How does a small helical protein grip a surface where greasy and charged groups sit side by side? The target, a 3D domain-containing protein from Verrucomicrobiae, presents strands bearing valine and leucine, bordered by arginines and polar loops. A binder has to shield the nonpolar groups from water while leaving the polar ones either solvated or suitably paired.

Target sequence: MAFYKPSERNRLVRTTAYTCSEDDHLQYGSQNATGTPLRYTERVRSAAADWAVYPVGTVFRIKGMQQLFVVDDYGSALTGTNTVDIYTPNKDYMAAWGRRNVELTVVQWGSYSRSAEILSKRTHYPHCAQMYTAINRMMSSASTASR

Starting design, a 94-residue minibinder: SDEFDIYESIEELLEIAKDLVEELEDEEIAEKVEKLLRKYRKKGFSLEEIAKFLILSYMFEDEMDEAFDNFNINDEEVREFAREFKEELKKILQ

Structure prediction before any mutation:
């Protein structure tokens, strides 16, 4: 069950921050779950979430911040939670962010169908299987419950 | 059915655009952007689709083509409309 209705744009959300370690930069940690580089530009930053809560491509803002965030990543610790993990360029920025609740506004929802397509190839990982099942349940319920 | 429309009108979408795009503090520019949004509404695009075009054009200018899949824009004809929207928006904002 989603914690908020999709029409509820504003919400109070727990956030944490993450970064690629130097070792991750050398081998694997510079890419998001869609296989593209983690984003940190003047206008947009990557974020990780449970894709059953915020499907891939979801764009949101955090009150008081200029950049917008796009959900393009996930993690086992986030799966089953409402917590959003924002990408930071280094450990100092990550530590400065820490853990905090923010006023989050959804600007545009991403795609549950694209999320399910990606996750369907990764169900050997428990958190991916969990998200995949939850997304399929949501899409099935929305279809039968239709307004 | 796998996406949710969170906008009820062009006016609401323009309000969001004004929050994102500093140039829209200029009322003449805002009127031109509103006209662009209504043009695409008249072409038959939903508010959600127009919002995606706006977001892709402004936020993902250099990465727009790579972002289409995650915004569930798969039809090449629709992608071409998104690119046209981007060029029209650029003219308004310069």
């Amino acid at each position: 069950m989603a914690f908020y209705k999709p029409s509820e744009r504003n919400r109070l959300v727990r956030t944490t921050a993450y970064t690629c370690s130097e070792d991750d930069h050398l081998q694997y940690g510079s890419q998001n779950a869609t296989g593209t580089p983690l984003r940190y530009t003047e206008r947009v930053r990557s974020a990780a979430a449970d894709w059953a809560v915020y499907p891939v491509g979801t764009v949101f803002r955090i009150k008081g911040m200029q950049q917008l965030f796009v959900v393009d990543d996930y993690g086992s610790a986030l799966t089953g939670t409402n917590t959003v993990d924002i990408y930071t360029p280094n450990k100092d920025y990550m530590a400065a962010w820490g853990r905090r609740n923010v006023e989050l506004t959804v600007v545009q929802w991403g795609s549950y169908s694209r999320s399910a397509e990606i996750l369907s190839k990764r169900t050997h990982y428990p958190h991916c299987a969990q998200m995949y099942t939850a997304i399929n349940r949501m899409m099935s319920s929305a279809s039968t419950a239709s307004r | 059915s796998d996406e949710f429309d969170i906008y009820e009108s062009i006016e609401e979408l323009l309000e969001i655009a004004k929050d994102l795009v500093e140039e829209l503090e200029d009322e003449e520019i805002a009127e031109k952007v509103e006209k662009l949004l209504r043009k695409y509404r008249k072409k038959g695009f939903s508010l959600e689709e127009i919002a995606k075009f706006l977001i892709l054009s402004y936020m993902f200018e250099d990465e727009m083509d790579e972002a289409f899949d995650n915004f569930n824009i798969n039809d090449e004809e629709v992608r071409e409309f998104a690119r046209e929207f981007k060029e029209e928006l650029k003219k308004i904002l310069q």

All structures and outcomes here are computed, by predicting each complex and rating its interface, and none has been confirmed by experiment. Each mutant is compared with the working design, the best sequence up to that point.

## Y58E in helix 3

The binder's Tyr58 lies against the target's Arg43 and hydrogen-bonds to it through its own backbone. What happens when Y58E puts an acid there?

The mutant is predicted to bind more weakly and is set aside. Its placement on the target is too uncertain to read contacts from, so a preference for a ring beside the arginine is only a tentative explanation.

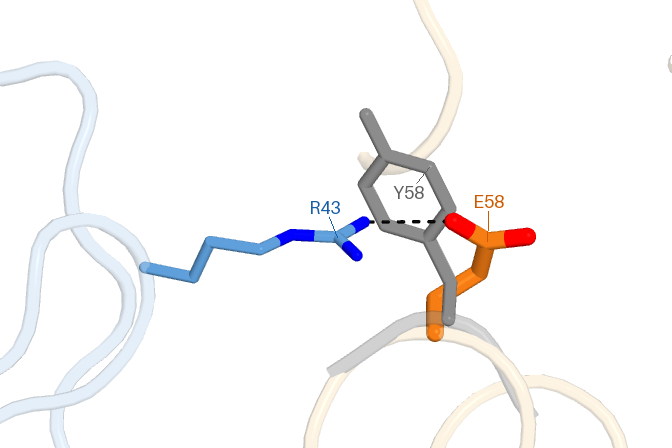
Y58E beside the target's Arg43, with the old side chain in gray, the new one in orange and target residues in blue. Dashes in these pictures mark polar contacts in a single prediction; the discussion ignores those that don't recur across predictions.

## N70L in helix 4

The binder's Asn70 touches the target's Thr34 and Val56. How does N70L, similar in size but nonpolar, compare?

It brings a large predicted gain and becomes the working design. Leu70 settles against the target's Gly57, Val70 and Asp72, probably covering this partly greasy patch better than an amide can. Nearby, the binder's Asn72 gains a hydrogen bond to target Ser111 and takes over from binder Asp69 in touching target Arg114.

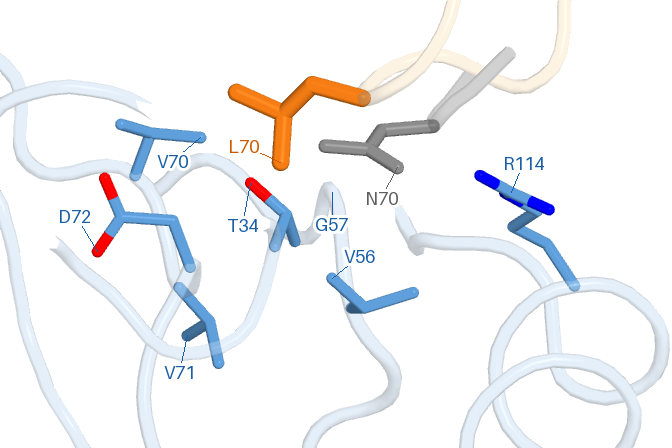
N70L among the target's Thr34, Val56, Gly57, Val70 and Asp72.

## I6Y in the N-terminal loop

The binder's Ile6 rests on the target's Arg9 and Trp109. Does the aromatic ring of I6Y make a difference?

Predicted binding is about the same, so isoleucine stays. The tyrosine touches the target's Tyr4 and Trp109, and its backbone hydrogen-bonds to target Arg9, apparently an even trade.

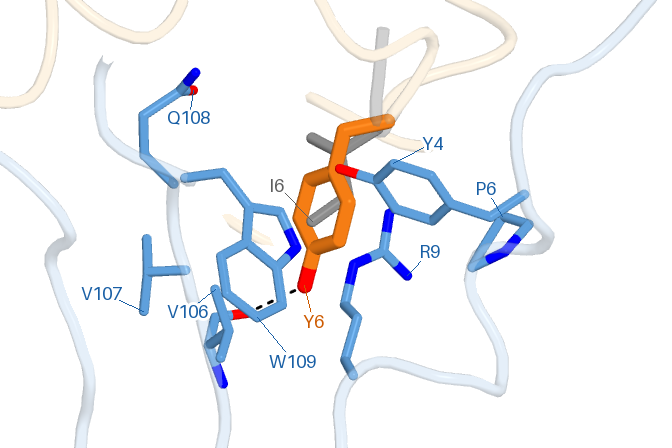
I6Y near the target's Tyr4, Arg9 and Trp109.

## N72F after helix 4

The binder's Asn72 hydrogen-bonds to target Ser111 and touches target Arg114. How does N72F fare in this loop?

The modelled interface deteriorates sharply, and the change is dropped. Phenylalanine touches both neighbors but cannot make the hydrogen bond, and binder Tyr58 loses its side-chain bond to target Arg43. A bulky nonpolar ring probably suits this polar spot poorly.

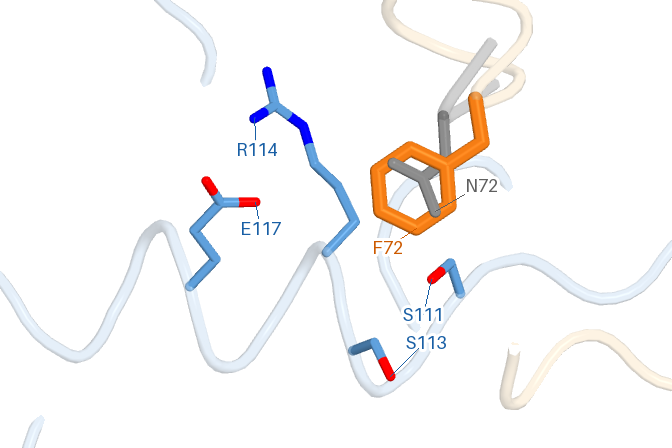
N72F beside the target's Ser111 and Arg114.

## Y58W in helix 3

In the working design, Tyr58 lies along the target's Arg43, hydrogen-bonding through both backbone and side chain. What does Y58W do?

The modelled interface holds steady, and tyrosine is retained. Tryptophan keeps the contact and the backbone bond, which suggests that a flat ring against the arginine matters more than the hydroxyl.

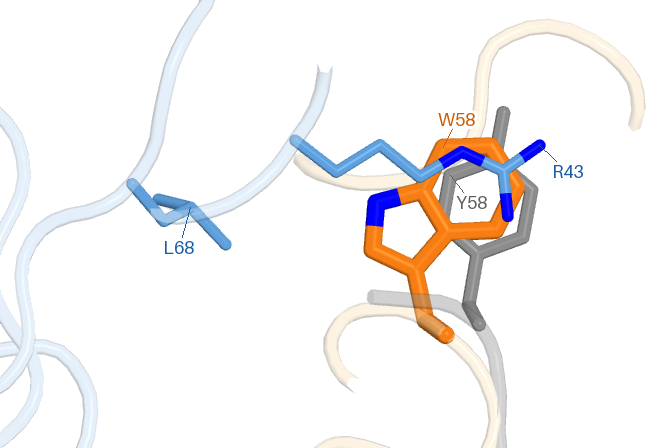
Y58W with the target's Arg43 and Leu68.

## E48V in helix 3

The binder's Glu48 hydrogen-bonds to the target's Gln108 through its backbone and side chain. What follows from E48V?

There is no appreciable predicted gain or loss, so glutamate stays. Valine only grazes the glutamine, and binder Asn72 loses its bond to target Ser111. These bonds seem to add little, perhaps because water can replace them. Losing the Ser111 bond is therefore unlikely to explain N72F by itself.

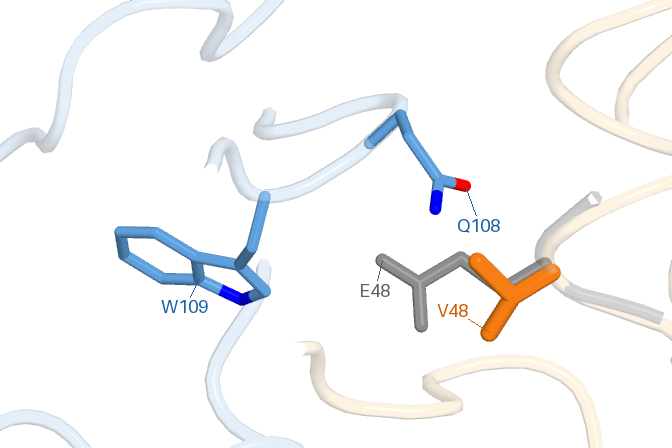
E48V near the target's Gln108 and Trp109.

## E61W after helix 3

The binder's Glu61 forms a salt bridge with the target's Arg43. What comes of exchanging charge for bulk with E61W?

The mutant is predicted to bind about as tightly and is not kept. Tryptophan hardly reaches the arginine, and the binder's Tyr58 and Asn72 lose side-chain hydrogen bonds, while its Glu63 gains contact with target Arg39. The salt bridge may be worth little, as is common for ion pairs exposed to water.

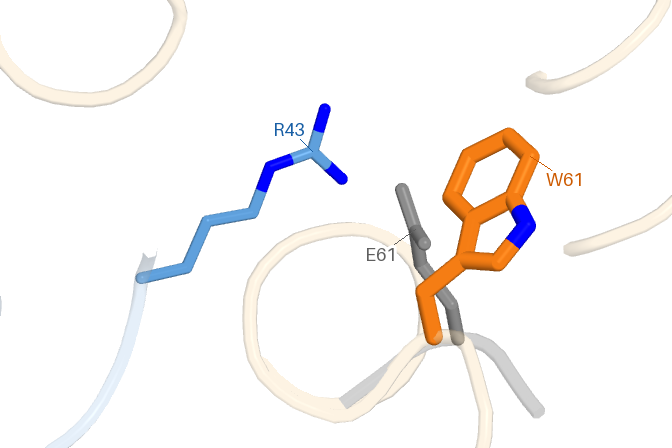
E61W beside the target's Arg43.

## F60E in helix 3

The binder's Phe60 sits against the target's Arg39, Val44 and Val70. With both arginine and valine nearby, how does F60E do?

It is predicted to destabilize the complex, so phenylalanine remains. Glu60 leaves those neighbors for a salt bridge with target Arg43, binder Glu61 loses its own bridge, and other helix 3 contacts shift. The new ion pair probably cannot repay the cost of uncovering the valines.

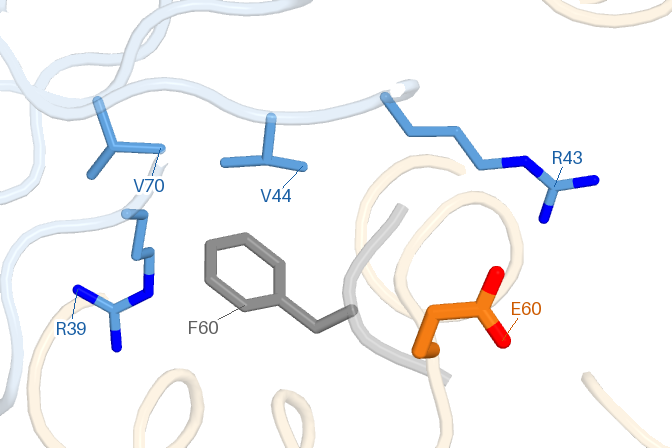
F60E among the target's Arg39, Arg43, Val44 and Val70.

## M59L in helix 3

The binder's Met59 touches the target's Arg43 and Leu68. Does the branched side chain of M59L alter the fit?

Predicted binding is essentially unchanged, and the working design stands. Leucine meets the same residues, with some contacts shifting elsewhere, and seems to act as a like-for-like replacement.

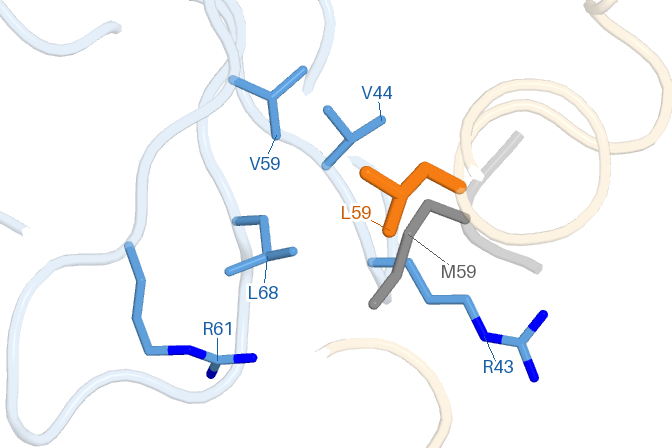
M59L near the target's Arg43, Val44 and Leu68.

## M59K in helix 3

What if the same methionine, lying against the target's Arg43 and Leu68, gives way to a positive charge through M59K?

The result is a large predicted loss, and the change is discarded. Lysine keeps both neighbors, which likely puts its charge uncomfortably close to an arginine and a nonpolar leucine. The binder's Tyr58 and Asn72 lose hydrogen bonds too, but they also did so with M59L at no evident cost.

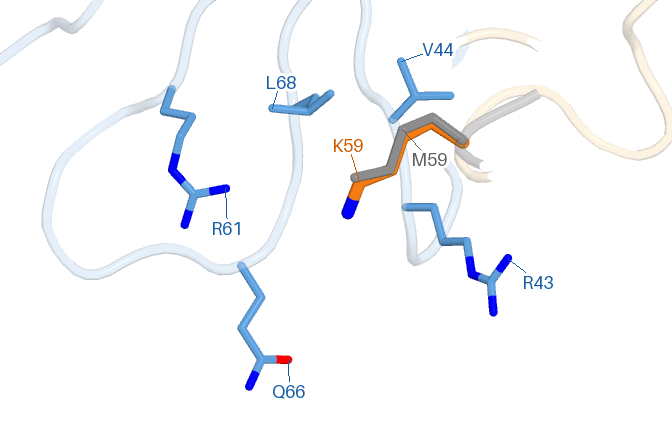
M59K near the target's Arg43, Arg61 and Leu68.

## M59A in helix 3

M59A removes most of the side chain that reaches the target's Arg43 and Leu68. How does the complex respond?

The modelled interface improves, and M59A joins N70L in the working design. Alanine only brushes the target's Thr41, Arg43, Val44 and Leu68, and the same Tyr58 and Asn72 bonds disappear, so the contacts do not explain the gain. One possibility is that longer side chains crowd this spot.

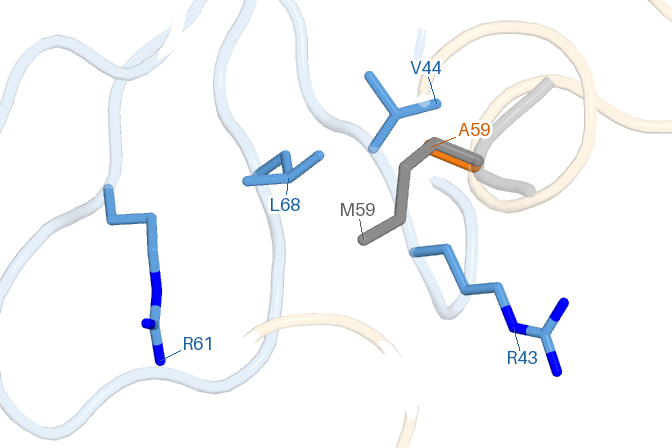
M59A with the target's Arg43, Val44 and Leu68.

## D2P at the N-terminus

The binder's Asp2 hydrogen-bonds to the target's Ser111 and Ser113, and to the target backbone at Tyr112 and Ser113. What is the effect of D2P?

The change is predicted to be neutral, and aspartate stays. Proline gives up those bonds and simply leans on target Tyr112. Polar contacts at a mobile chain end may earn little more than it costs to hold that end still.

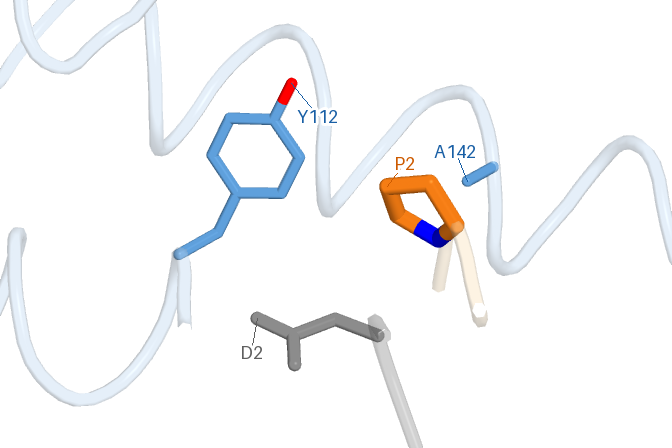
D2P near the target's Tyr112 and Ala142, with the old binder laid onto the new pose.

## I6L in the N-terminal loop

The binder's Ile6 now touches the target's Arg9, Gln108 and Trp109. Does moving its branch point with I6L matter?

The modelled interface is no better or worse, so the change is not carried forward. Leucine contacts the target's Val106, Gln108 and Trp109, and its backbone bonds to target Arg9. Together with I6Y, this suggests a position that accepts several hydrophobic shapes.

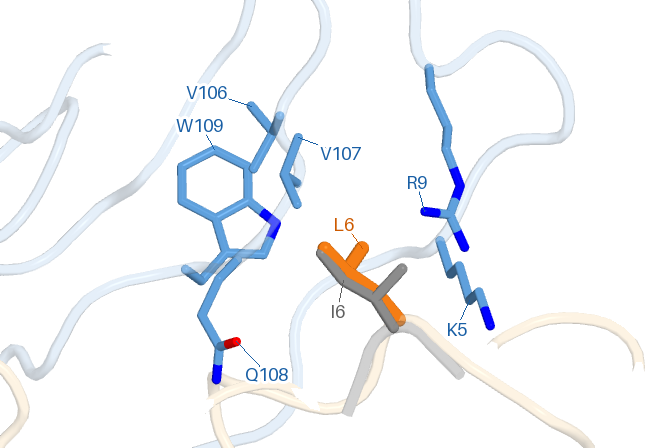
I6L among the target's Arg9, Val106, Gln108 and Trp109.

## L70F in helix 4

The binder's Leu70 lies against the target's Gly57, Val70 and Asp72. How does a larger hydrophobic group, L70F, compare?

This mutant is predicted to bind far more weakly, and leucine stays. Of those target neighbors, phenylalanine retains only Val70. Since asparagine also does much worse than leucine, the site appears to select for shape as well as nonpolar character.

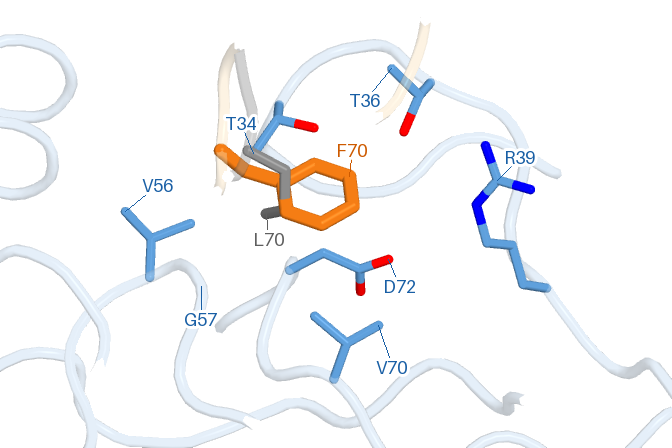
L70F with the target's Gly57, Val70 and Asp72.

## I16L in helix 1

The binder's Ile16 makes only glancing contact with the target's Arg9 and Val107. What does its isomer do in I16L?

The change is predicted to stabilize the complex and enters the working design. Leu16 rests against target Val107, as binder Ile6 now does too, and binder Asn72 regains its bond to target Ser111. Leucine branches farther from the backbone, which may bring its methyl groups within reach of the valine, and it generally suits helices better.

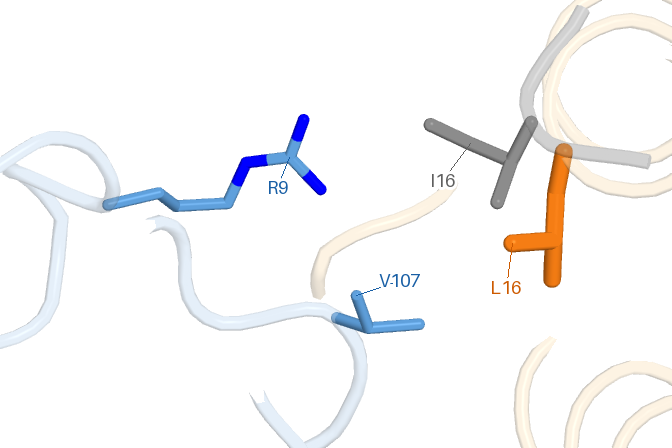
I16L beside the target's Arg9 and Val107.

## Y58W in a new setting

The binder's Tyr58 still lies against target Arg43 and bonds to it through the backbone. Does Y58W behave differently with Ala59 and Leu16 in the binder?

Predicted binding again stays level, and tyrosine is kept. Tryptophan preserves both interactions, consistent with either ring serving here.

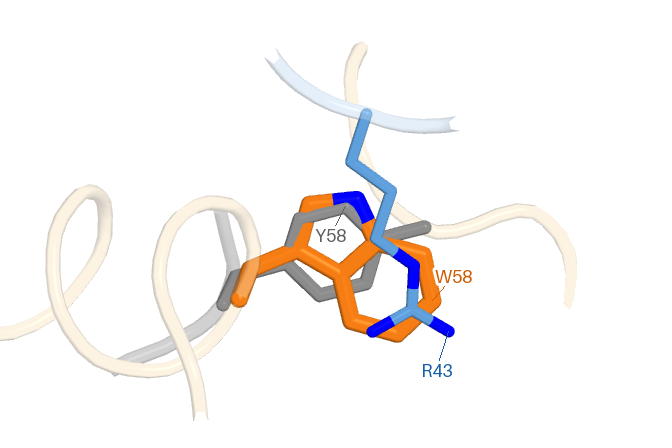
Y58W against the target's Arg43.

## E66W in helix 4

The binder's Glu66 just skims the target's Thr36 and Arg39. What happens with the much larger side chain of E66W?

The mutant is predicted to bind much as before and is left behind. Tryptophan makes equally faint contact, and binder Lys52 loses a backbone bond to target Gln108. The position probably lies too far out for added bulk to find a partner.

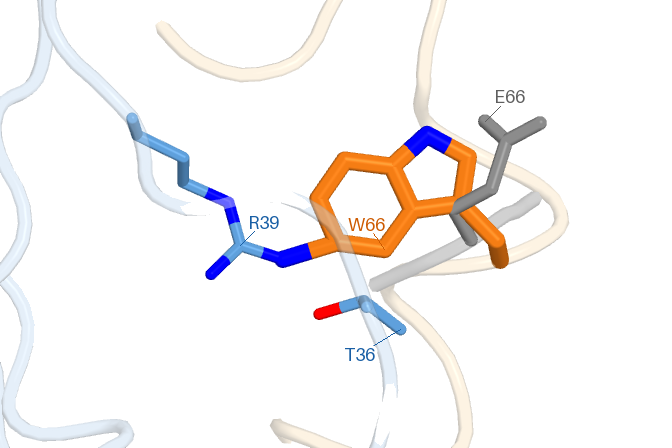
E66W near the target's Thr36 and Arg39.

## F60W in helix 3

The binder's Phe60 covers the target's Arg39, Val44 and Val70. How does this patch take the wider ring of F60W?

The modelled interface is comparable, so phenylalanine stays. Tryptophan covers the same residues, suggesting that either ring does the job. Elsewhere, added contacts, including a salt bridge from binder Glu63 to target Arg39, accompany the loss of binder Lys52's backbone bond.

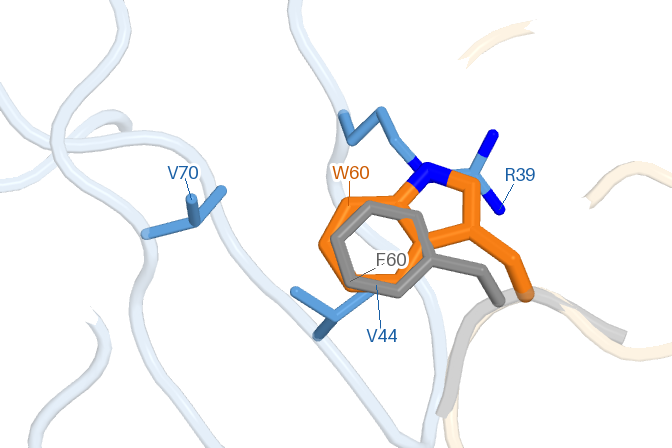
F60W among the target's Arg39, Val44 and Val70.

## What the target wants

The best design of the series carries I16L+M59A+N70L and is predicted to bind far more tightly than the start.

Its sequence: SDEFDIYESIEELLELAKDLVEELEDEEIAEKVEKLLRKYRKKGFSLEEIAKFLILSYAFEDEMDEAFDLFNINDEEVREFAREFKEELKKILQ

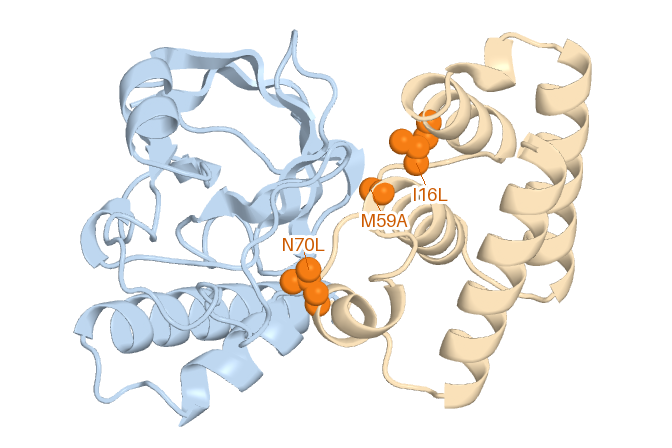
The whole final complex, with the target in pale blue, the binder in pale orange and the side chains of I16L+M59A+N70L as orange spheres.

The predictions favor well-fitted nonpolar side chains over the target's strands. That means leucine at binder position 70, against target Gly57 and Val70, and leucine at 16, against target Val107. At binder position 60, phenylalanine or tryptophan covers target Val44 and Val70. Near target Arg43, the preference is for an aromatic ring at binder position 58 and a small residue, alanine, at 59. Asparagine at 72 suits the polar edge formed by target Ser111 and Arg114.

Binder positions 2, 6, 48, 61 and 66 tolerate the changes tried, even where hydrogen bonds or a salt bridge disappear. The predictions argue against glutamate at 58 or 60, lysine at 59, asparagine at 70, and a bulky phenylalanine at 70 or 72.